Interviewer: The target is a protein-tyrosine-phosphatase from a Candidatus Competibacteraceae bacterium: MFERILVLCTGNICRSPMATAVLHQRLQAKSQPADIRSAGIGAMTSHPAEEPAQALMRARGLDISSHRAQQVNHDLLRWAQLIFVMELYQRDAVLAMDPTLRGKVFLLGHWIGESIPDPYQQEQAAYEKALALIDHALDAWMDKL

The starting binder is an antibody Fv: VH: QVQLQQSGADLVRPGASVKLSCTASGFTITDDLMHWVKQRPEQGLEWIGRINPQFGTTKYAPKFQDKATLTADTSSNTAYLQLSSLTSEDTAVYYCGRDRHILSWGQGTTLTVSS VL: DIVMTQSQKLMSTSVGDRVSITCKASQIVYPRLAWYQQKPGQSPKPLIYLMQFRHTGVPDRFTGSGSGTDFTLTINNVQSDDLADYFCLQDYKLPNTFGAGTKLELK

Predicted complex (target, then binder):
Amino acid sequence: MFERILVLCTGNICRSPMATAVLHQRLQAKSQPADIRSAGIGAMTSHPAEEPAQALMRARGLDISSHRAQQVNHDLLRWAQLIFVMELYQRDAVLAMDPTLRGKVFLLGHWIGESIPDPYQQEQAAYEKALALIDHALDAWMDKL
Amino acid sequence: QVQLQQSGADLVRPGASVKLSCTASGFTITDDLMHWVKQRPEQGLEWIGRINPQFGTTKYAPKFQDKATLTADTSSNTAYLQLSSLTSEDTAVYYCGRDRHILSWGQGTTLTVSS
Amino acid sequence: DIVMTQSQKLMSTSVGDRVSITCKASQIVYPRLAWYQQKPGQSPKPLIYLMQFRHTGVPDRFTGSGSGTDFTLTINNVQSDDLADYFCLQDYKLPNTFGAGTKLELK
Repeated sequence: MFERILVLCTGNICRSPMATAVLHQRLQAKSQPADIRSAGIGAMTSHPAEEPAQALMRARGLDISSHRAQQVNHDLLRWAQLIFVMELYQRDAVLAMDPTLRGKVFLLGHWIGESIPDPYQQEQAAYEKALALIDHALDAWMDKL
Repeated sequence: QVQLQQSGADLVRPGASVKLSCTASGFTITDDLMHWVKQRPEQGLEWIGRINPQFGTTKYAPKFQDKATLTADTSSNTAYLQLSSLTSEDTAVYYCGRDRHILSWGQGTTLTVSS
Repeated sequence: DIVMTQSQKLMSTSVGDRVSITCKASQIVYPRLAWYQQKPGQSPKPLIYLMQFRHTGVPDRFTGSGSGTDFTLTINNVQSDDLADYFCLQDYKLPNTFGAGTKLELK
């Protein structure tokens, strides 16, 4: 059972805030609460989540308006028992910081064979695609968490 | 191998329109954003705009809003840049670029607008 | 529009030197900055994305760094093949904008 989960993307304003909120909701629904945090490998530090991401979460009854982007660091990486990334280059960046993390860093889309594309500076439809992939990826993870 | 093959050099008259093409191989254009960039020796590189071929949606730099039209044909894996009401200021090399966190560029198309 | 300034238009160097090419943005663009190399008659080639990550096949003697508005491309142990124009690009805010370029030539 994982109690400390870190969700990474690049800027920490589009994908990881949504994925964190959805994962938290799903684990709460299973009575398996975890401490879920998010960060970016090149974070737009202190920025809120992008408005299309906030709108999609509000449509599900999830409020991420208090989220502020943070840069991934060694303390967060050490804190986590499980680390999710959206794309392979993000995993490579994490492993460049600490190669011993290889056993706990996974693509969120690992089981569905997909990366989660970055919707930054794109239309609402791109955010919807990313969220649909996050849902699909998390469906496959729930039996393993 | 990923490749962007652009249409050949063109010579056109002022006031005409031209449509430049950029055909991808080694990837499907609906998976990425496709960008267009103009280069002139004294003006450097200027971003024209980009298209998301999956949704057909576009963004343009304000300077090019009334000059350029970006389209894509997913069946031929080809992006297009149409330039209208050509003037000598449109004489340039035009590049298409695949966006995977950084632009990977085609070979460029030289457009010359006659005087 | 965000103005990207490369104050060094031309830099002369020798093989084996370490050079630093700078790019300054008119507002914060961190971490959304990329570097490109262009040789005469060729299209730009990607070097660095998201300020610090090397594109596939780029030698590790190329490094990117910076903060906020100030960015540097560093080339260690310059080779003759590195003699080219170097451009920065921001994709923090539309329209995306390029620096005017820095030409690196052999002394």

Where do they meet?

Designer: Mostly at target loops I41 to H47 and D118 to E123, and the helix carrying Y89. Light R32 forms a salt bridge with target D118, light Y92 hydrogen-bonds through its backbone to target Y120 and Q121, and light Y49, light L50 and heavy H101 surround target Y89. Numbering is sequential along each chain. All structures and binding effects here are predictions and may be mistaken.

Interviewer: Do light Y30F, K93W and L94F make it a weaker binder?

Designer: Yes, far weaker in prediction. Light Y30 grazes target A43 and Q71, while light K93 brushes target Q121 and light L94 rests against it. The mutant has no reliable pose, so I can't single out a cause.

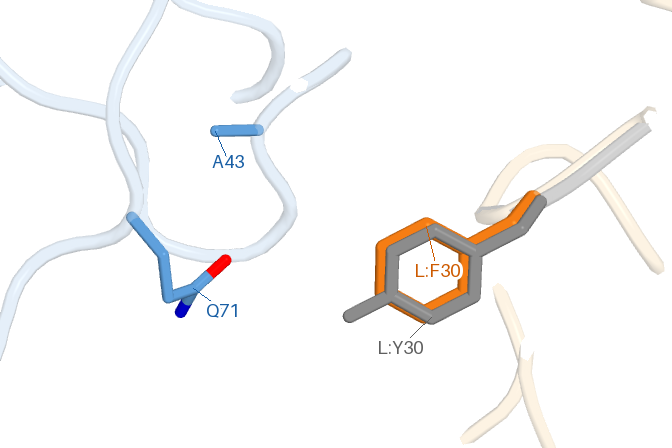
Light Y30F, laid onto the earlier pose near target A43 and Q71, with the old side chain gray, the new orange and the target blue. Dashes in these pictures mark polar contacts in a single prediction; the text goes by what most predictions agree on, which may be fewer bonds.

Interviewer: Are heavy L33Y, T57I and H101A expected to enhance or reduce affinity?

Designer: Expected to reduce it sharply. The original residues touch target Q122, E123 and Y89, respectively. Isoleucine lacks threonine's hydrogen-bonding hydroxyl and alanine offers little packing surface, but without a dependable pose these are only possible reasons.

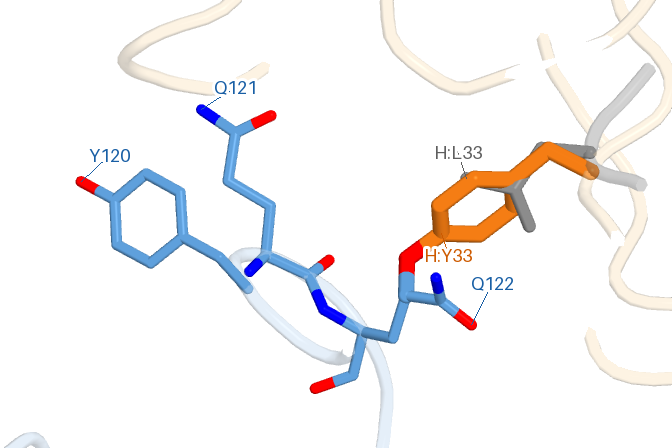
Heavy L33Y beside target Y120, Q121 and Q122.

Interviewer: Verdict on light R32H?

Designer: Predicted to be very detrimental. Arginine pairs with target D118 and lies against Y120. The shorter, mostly neutral histidine probably can't keep that pairing, and the mutant's placement is uncertain.

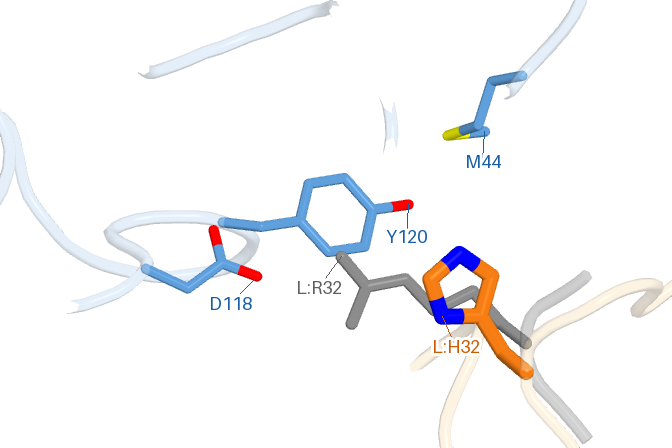
Light R32H near target M44, D118 and Y120.

Interviewer: Might heavy L33N with light L50M and D91Y weaken binding?

Designer: Yes, the predicted loss is large. Heavy L33 contacts target Q122, light L50 meets target T10 and Y89, and the light D91 backbone bonds to target Q121. No trustworthy pose shows which change matters.

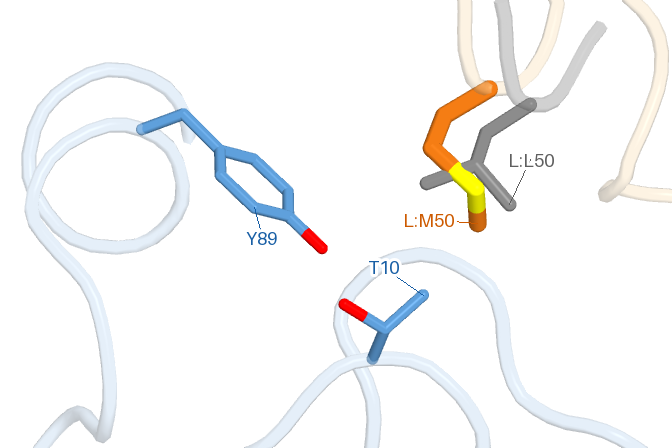
Light L50M beside target T10 and Y89.

Interviewer: Should light Y30F with R32H raise or lower affinity?

Designer: Expected to lower it greatly. The pose is unresolved, as with R32H alone. Removing the hydroxyl from light Y30, which only skims target A43 and Q71, apparently can't offset losing the arginine.

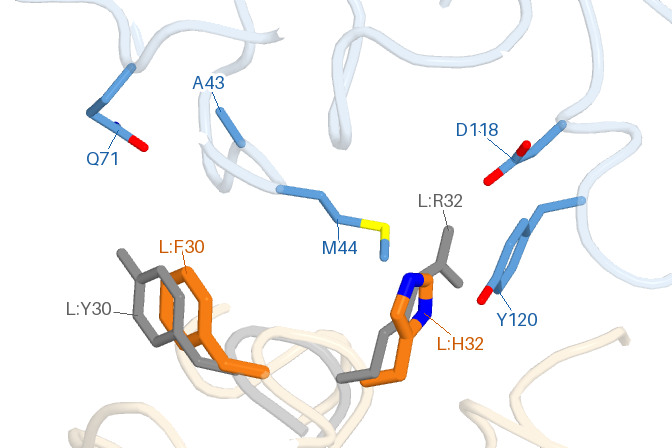
Light R32H and Y30F among target A43, M44, Q71, D118 and Y120.

Interviewer: Your verdict on heavy L103I?

Designer: Detrimental, as modelled. Neither side chain holds a steady target contact, but the light D91 backbone bond to target Q121 disappears. Isoleucine branches nearer the backbone, which might shift the loop and its neighbours.

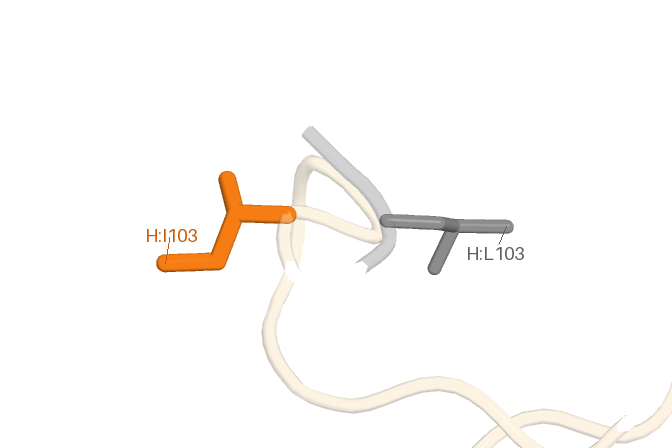
Heavy L103I, with the old binder laid onto the new pose and no target residue close enough to draw.

Interviewer: I wonder whether heavy H101M makes a weaker binder.

Designer: Yes, weaker in prediction. Histidine leans on target Y89, whereas methionine finds no lasting partner. Light L50 gains contact with target I41, seemingly too little to compensate.

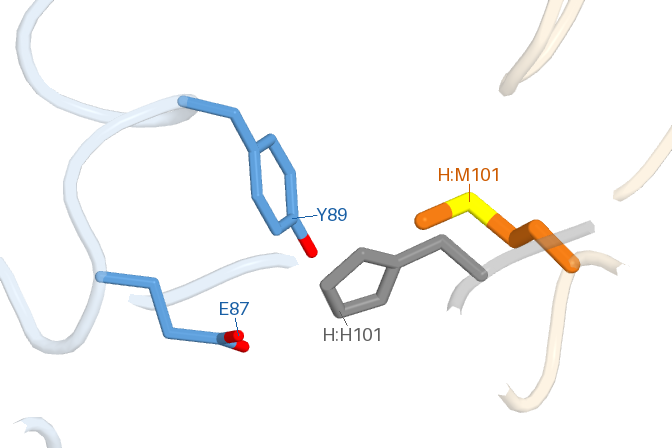
Heavy H101M near target E87 and Y89.

Interviewer: Is light R32K expected to be enhancing or reducing?

Designer: Expected to be reducing. Lysine keeps the packing against target Y120 but loses the salt bridge to D118. That suggests charge alone is insufficient here, and arginine's reach or forked tip matters.

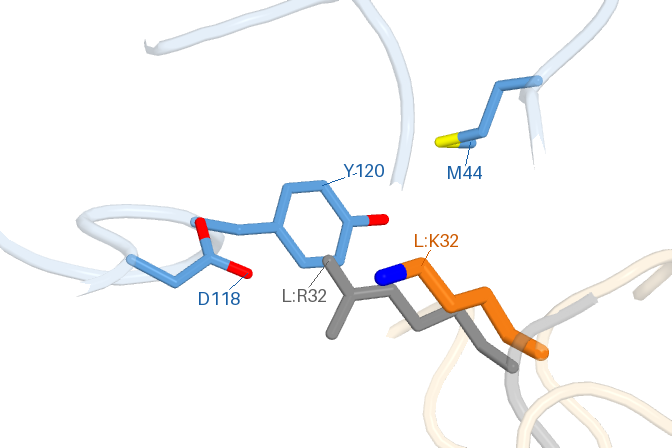
Light R32K near target M44, D118 and Y120.

Interviewer: Verdict on light R32F?

Designer: Strongly detrimental in prediction, with no settled pose. A ring might still meet target Y120, but it has no charge to offer D118.

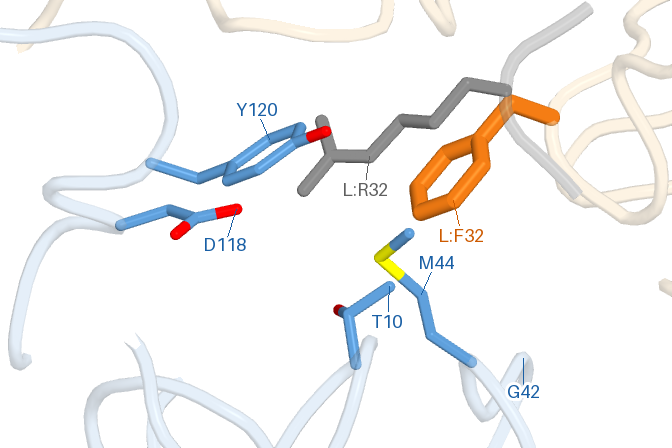
Light R32F among target T10, G42, M44, D118 and Y120.

Interviewer: Does light Q52F weaken the binder?

Designer: Yes, it is predicted to be much weaker. Glutamine only brushes target I41, and the mutant can't be placed reliably, so the contacts don't explain the drop. The start remains the running best.

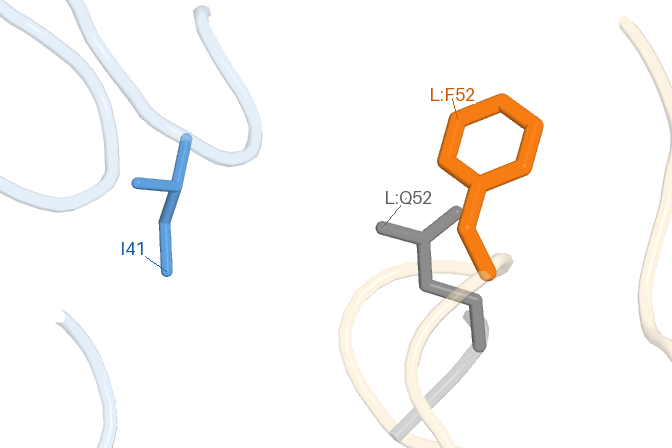
Light Q52F beside target I41.

Interviewer: Would light P31R enhance or reduce affinity?

Designer: Expected to enhance it greatly, making this the running best. Arginine keeps proline's contact with target G42 and also reaches Q71. Heavy R100 gains a salt bridge to target D118 and a bond to the Y120 backbone, and heavy F55 meets target K129. The heavy R50 bridge to target E123 and the light D91 bond to target Q121 are lost. Replacing rigid proline may let the interface resettle.

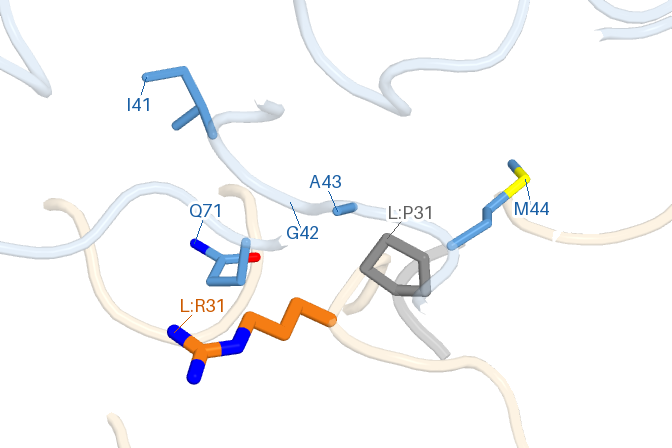
Light P31R with target I41, G42, A43, M44 and Q71.

Interviewer: Verdict on heavy R50S with light Y49F?

Designer: Neutral in prediction, so neither is kept. Serine loses the bond to the target Q121 backbone. Phenylalanine loses the bond to the target Y89 backbone but still packs against that residue. Both bonds look dispensable.

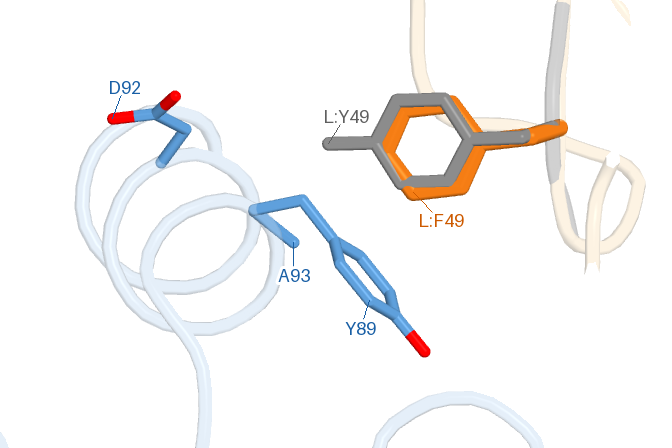
Light Y49F beside target Y89, D92 and A93.

Interviewer: Does light R31K make a weaker binder?

Designer: Not weaker, just about equivalent in prediction, and arginine stays. Lysine leaves target G42 but still reaches Q71, so either long, positive side chain seems to serve.

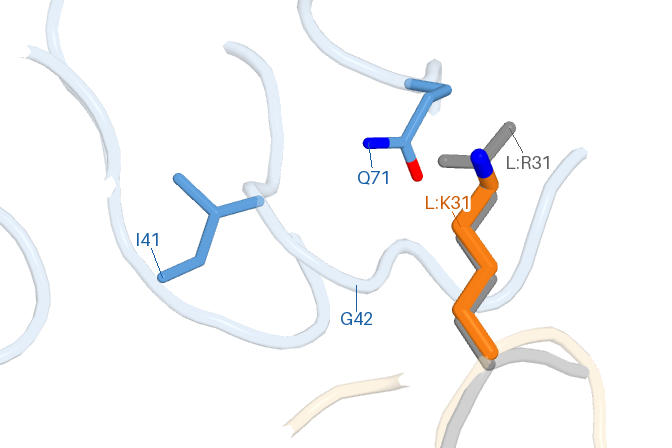
Light R31K near target I41, G42 and Q71.

Interviewer: Are light Y49Q and F53M likely to help or hurt affinity?

Designer: Expected to hurt badly. Glutamine hardly reaches target Y89, losing tyrosine's packing and hydrogen bond. Methionine keeps target A93 but trades M97 for Y89. Heavy R100 exchanges its bonds to target D118 and Y120 for a bridge to E87, and heavy F55 leaves target K129. One or both rings may help seat the binder.

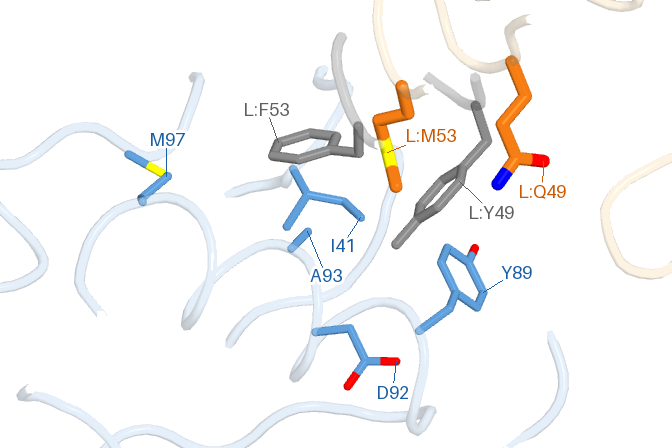
Light F53M and Y49Q with target I41, Y89, D92, A93 and M97.

Interviewer: Verdict on heavy N52D with light Y49S and Y92W?

Designer: Computed to be highly detrimental. Heavy N52 bonds to target Q122, light Y49 holds target Y89, and light Y92 lies against target M44 while its backbone bonds to Y120 and Q121. With no credible new pose, the causes can't be separated.

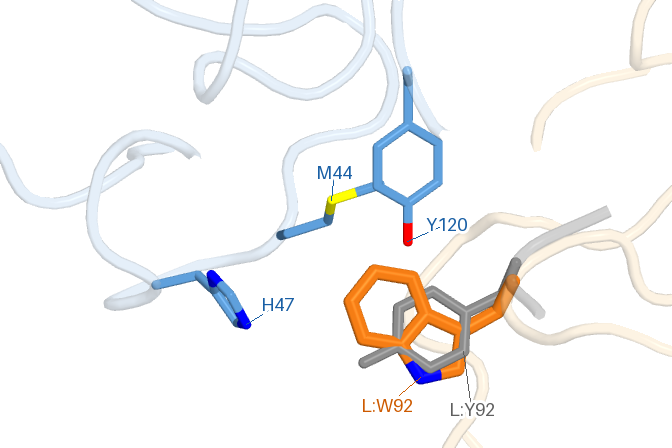
Light Y92W near target M44, H47 and Y120.

Interviewer: Would heavy Q54D with light Y30F and R32H weaken binding?

Designer: Not weaker; predicted stronger, in fact, and the new running best. Heavy D54 turns a hydrogen bond with target K129 into a salt bridge. Light F30 gives up a hydrogen bond to target H47 but packs against T45 as well as M44 and H47. Light H32 leaves target Y120 and bonds to the G42 backbone. Heavy R100 loses its hydrogen bonds to target Y120 and Q121.

The same light pair fares badly in the starting design. After light P31R, however, heavy R100 pairs with target D118, which may free light 32 for another role. No single change can be credited.

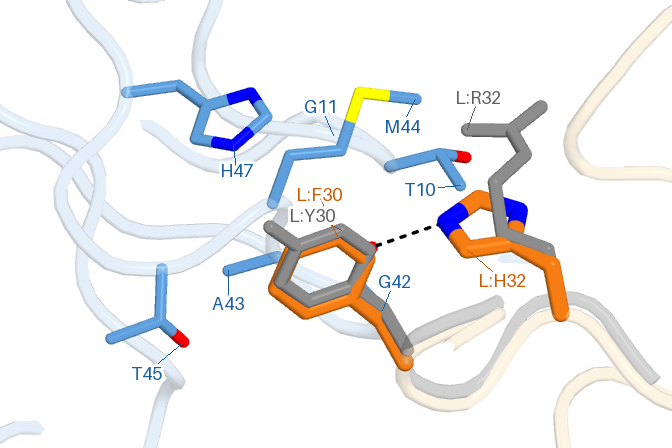
Light Y30F and R32H among target T10, G11, G42, A43, M44, T45 and H47.

Interviewer: Are heavy H101L and light D91S expected to enhance or reduce affinity?

Designer: Expected to enhance it, and both are kept. Leucine loses histidine's hydrogen bond to target Y89 but preserves the packing. Neither residue at light 91 steadily touches the target, while light F53 gains target I41. Leucine may fit the ring better, or removing aspartate's charge may help indirectly.

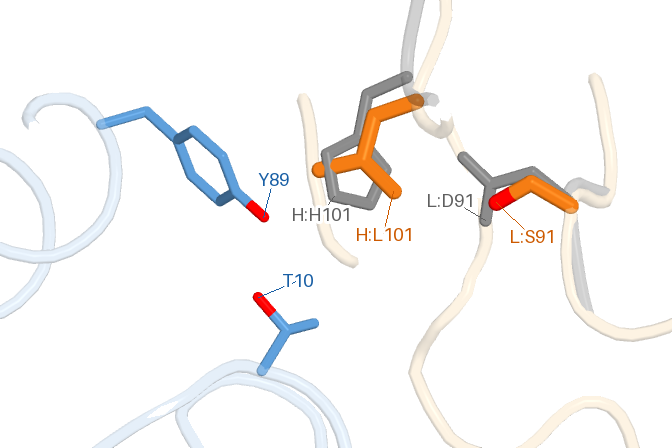
Heavy H101L and light D91S with target T10 and Y89.

Interviewer: Which design is best overall?

Designer: The one carrying heavy Q54D and H101L with light Y30F, P31R, R32H and D91S. Its interface is confidently modelled, and it is predicted to bind far better than the start: VH: QVQLQQSGADLVRPGASVKLSCTASGFTITDDLMHWVKQRPEQGLEWIGRINPDFGTTKYAPKFQDKATLTADTSSNTAYLQLSSLTSEDTAVYYCGRDRLILSWGQGTTLTVSS VL: DIVMTQSQKLMSTSVGDRVSITCKASQIVFRHLAWYQQKPGQSPKPLIYLMQFRHTGVPDRFTGSGSGTDFTLTINNVQSDDLADYFCLQSYKLPNTFGAGTKLELK

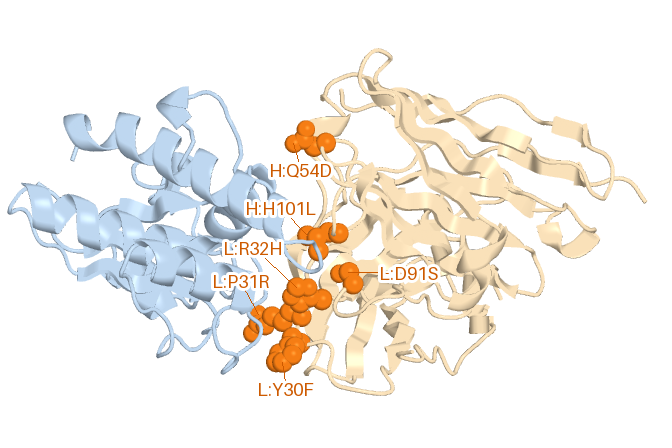
The final complex, with the target pale blue, the binder pale orange and the changed side chains as orange spheres.

Interviewer: What does this target want from a binder?

Designer: The predictions favor an arginine paired with target D118, supplied by light 32 or heavy 100, and a long, positive side chain at light 31 reaching target Q71. They favor aromatic or leucine packing from light 49, 50 and 53 and heavy 101 across target I41, Y89, A93 and M97. The best design also has rings at light 30 and 92 against target M44, and an acid at heavy 54 facing target K129, though that evidence comes from combined changes.

They argue against replacing light R32 while it is target D118's only salt-bridge partner, or removing the light 49 and 53 rings together. They also disfavor methionine at heavy 101, isoleucine at heavy 103 and phenylalanine at light 52, so even positions with little target contact need care.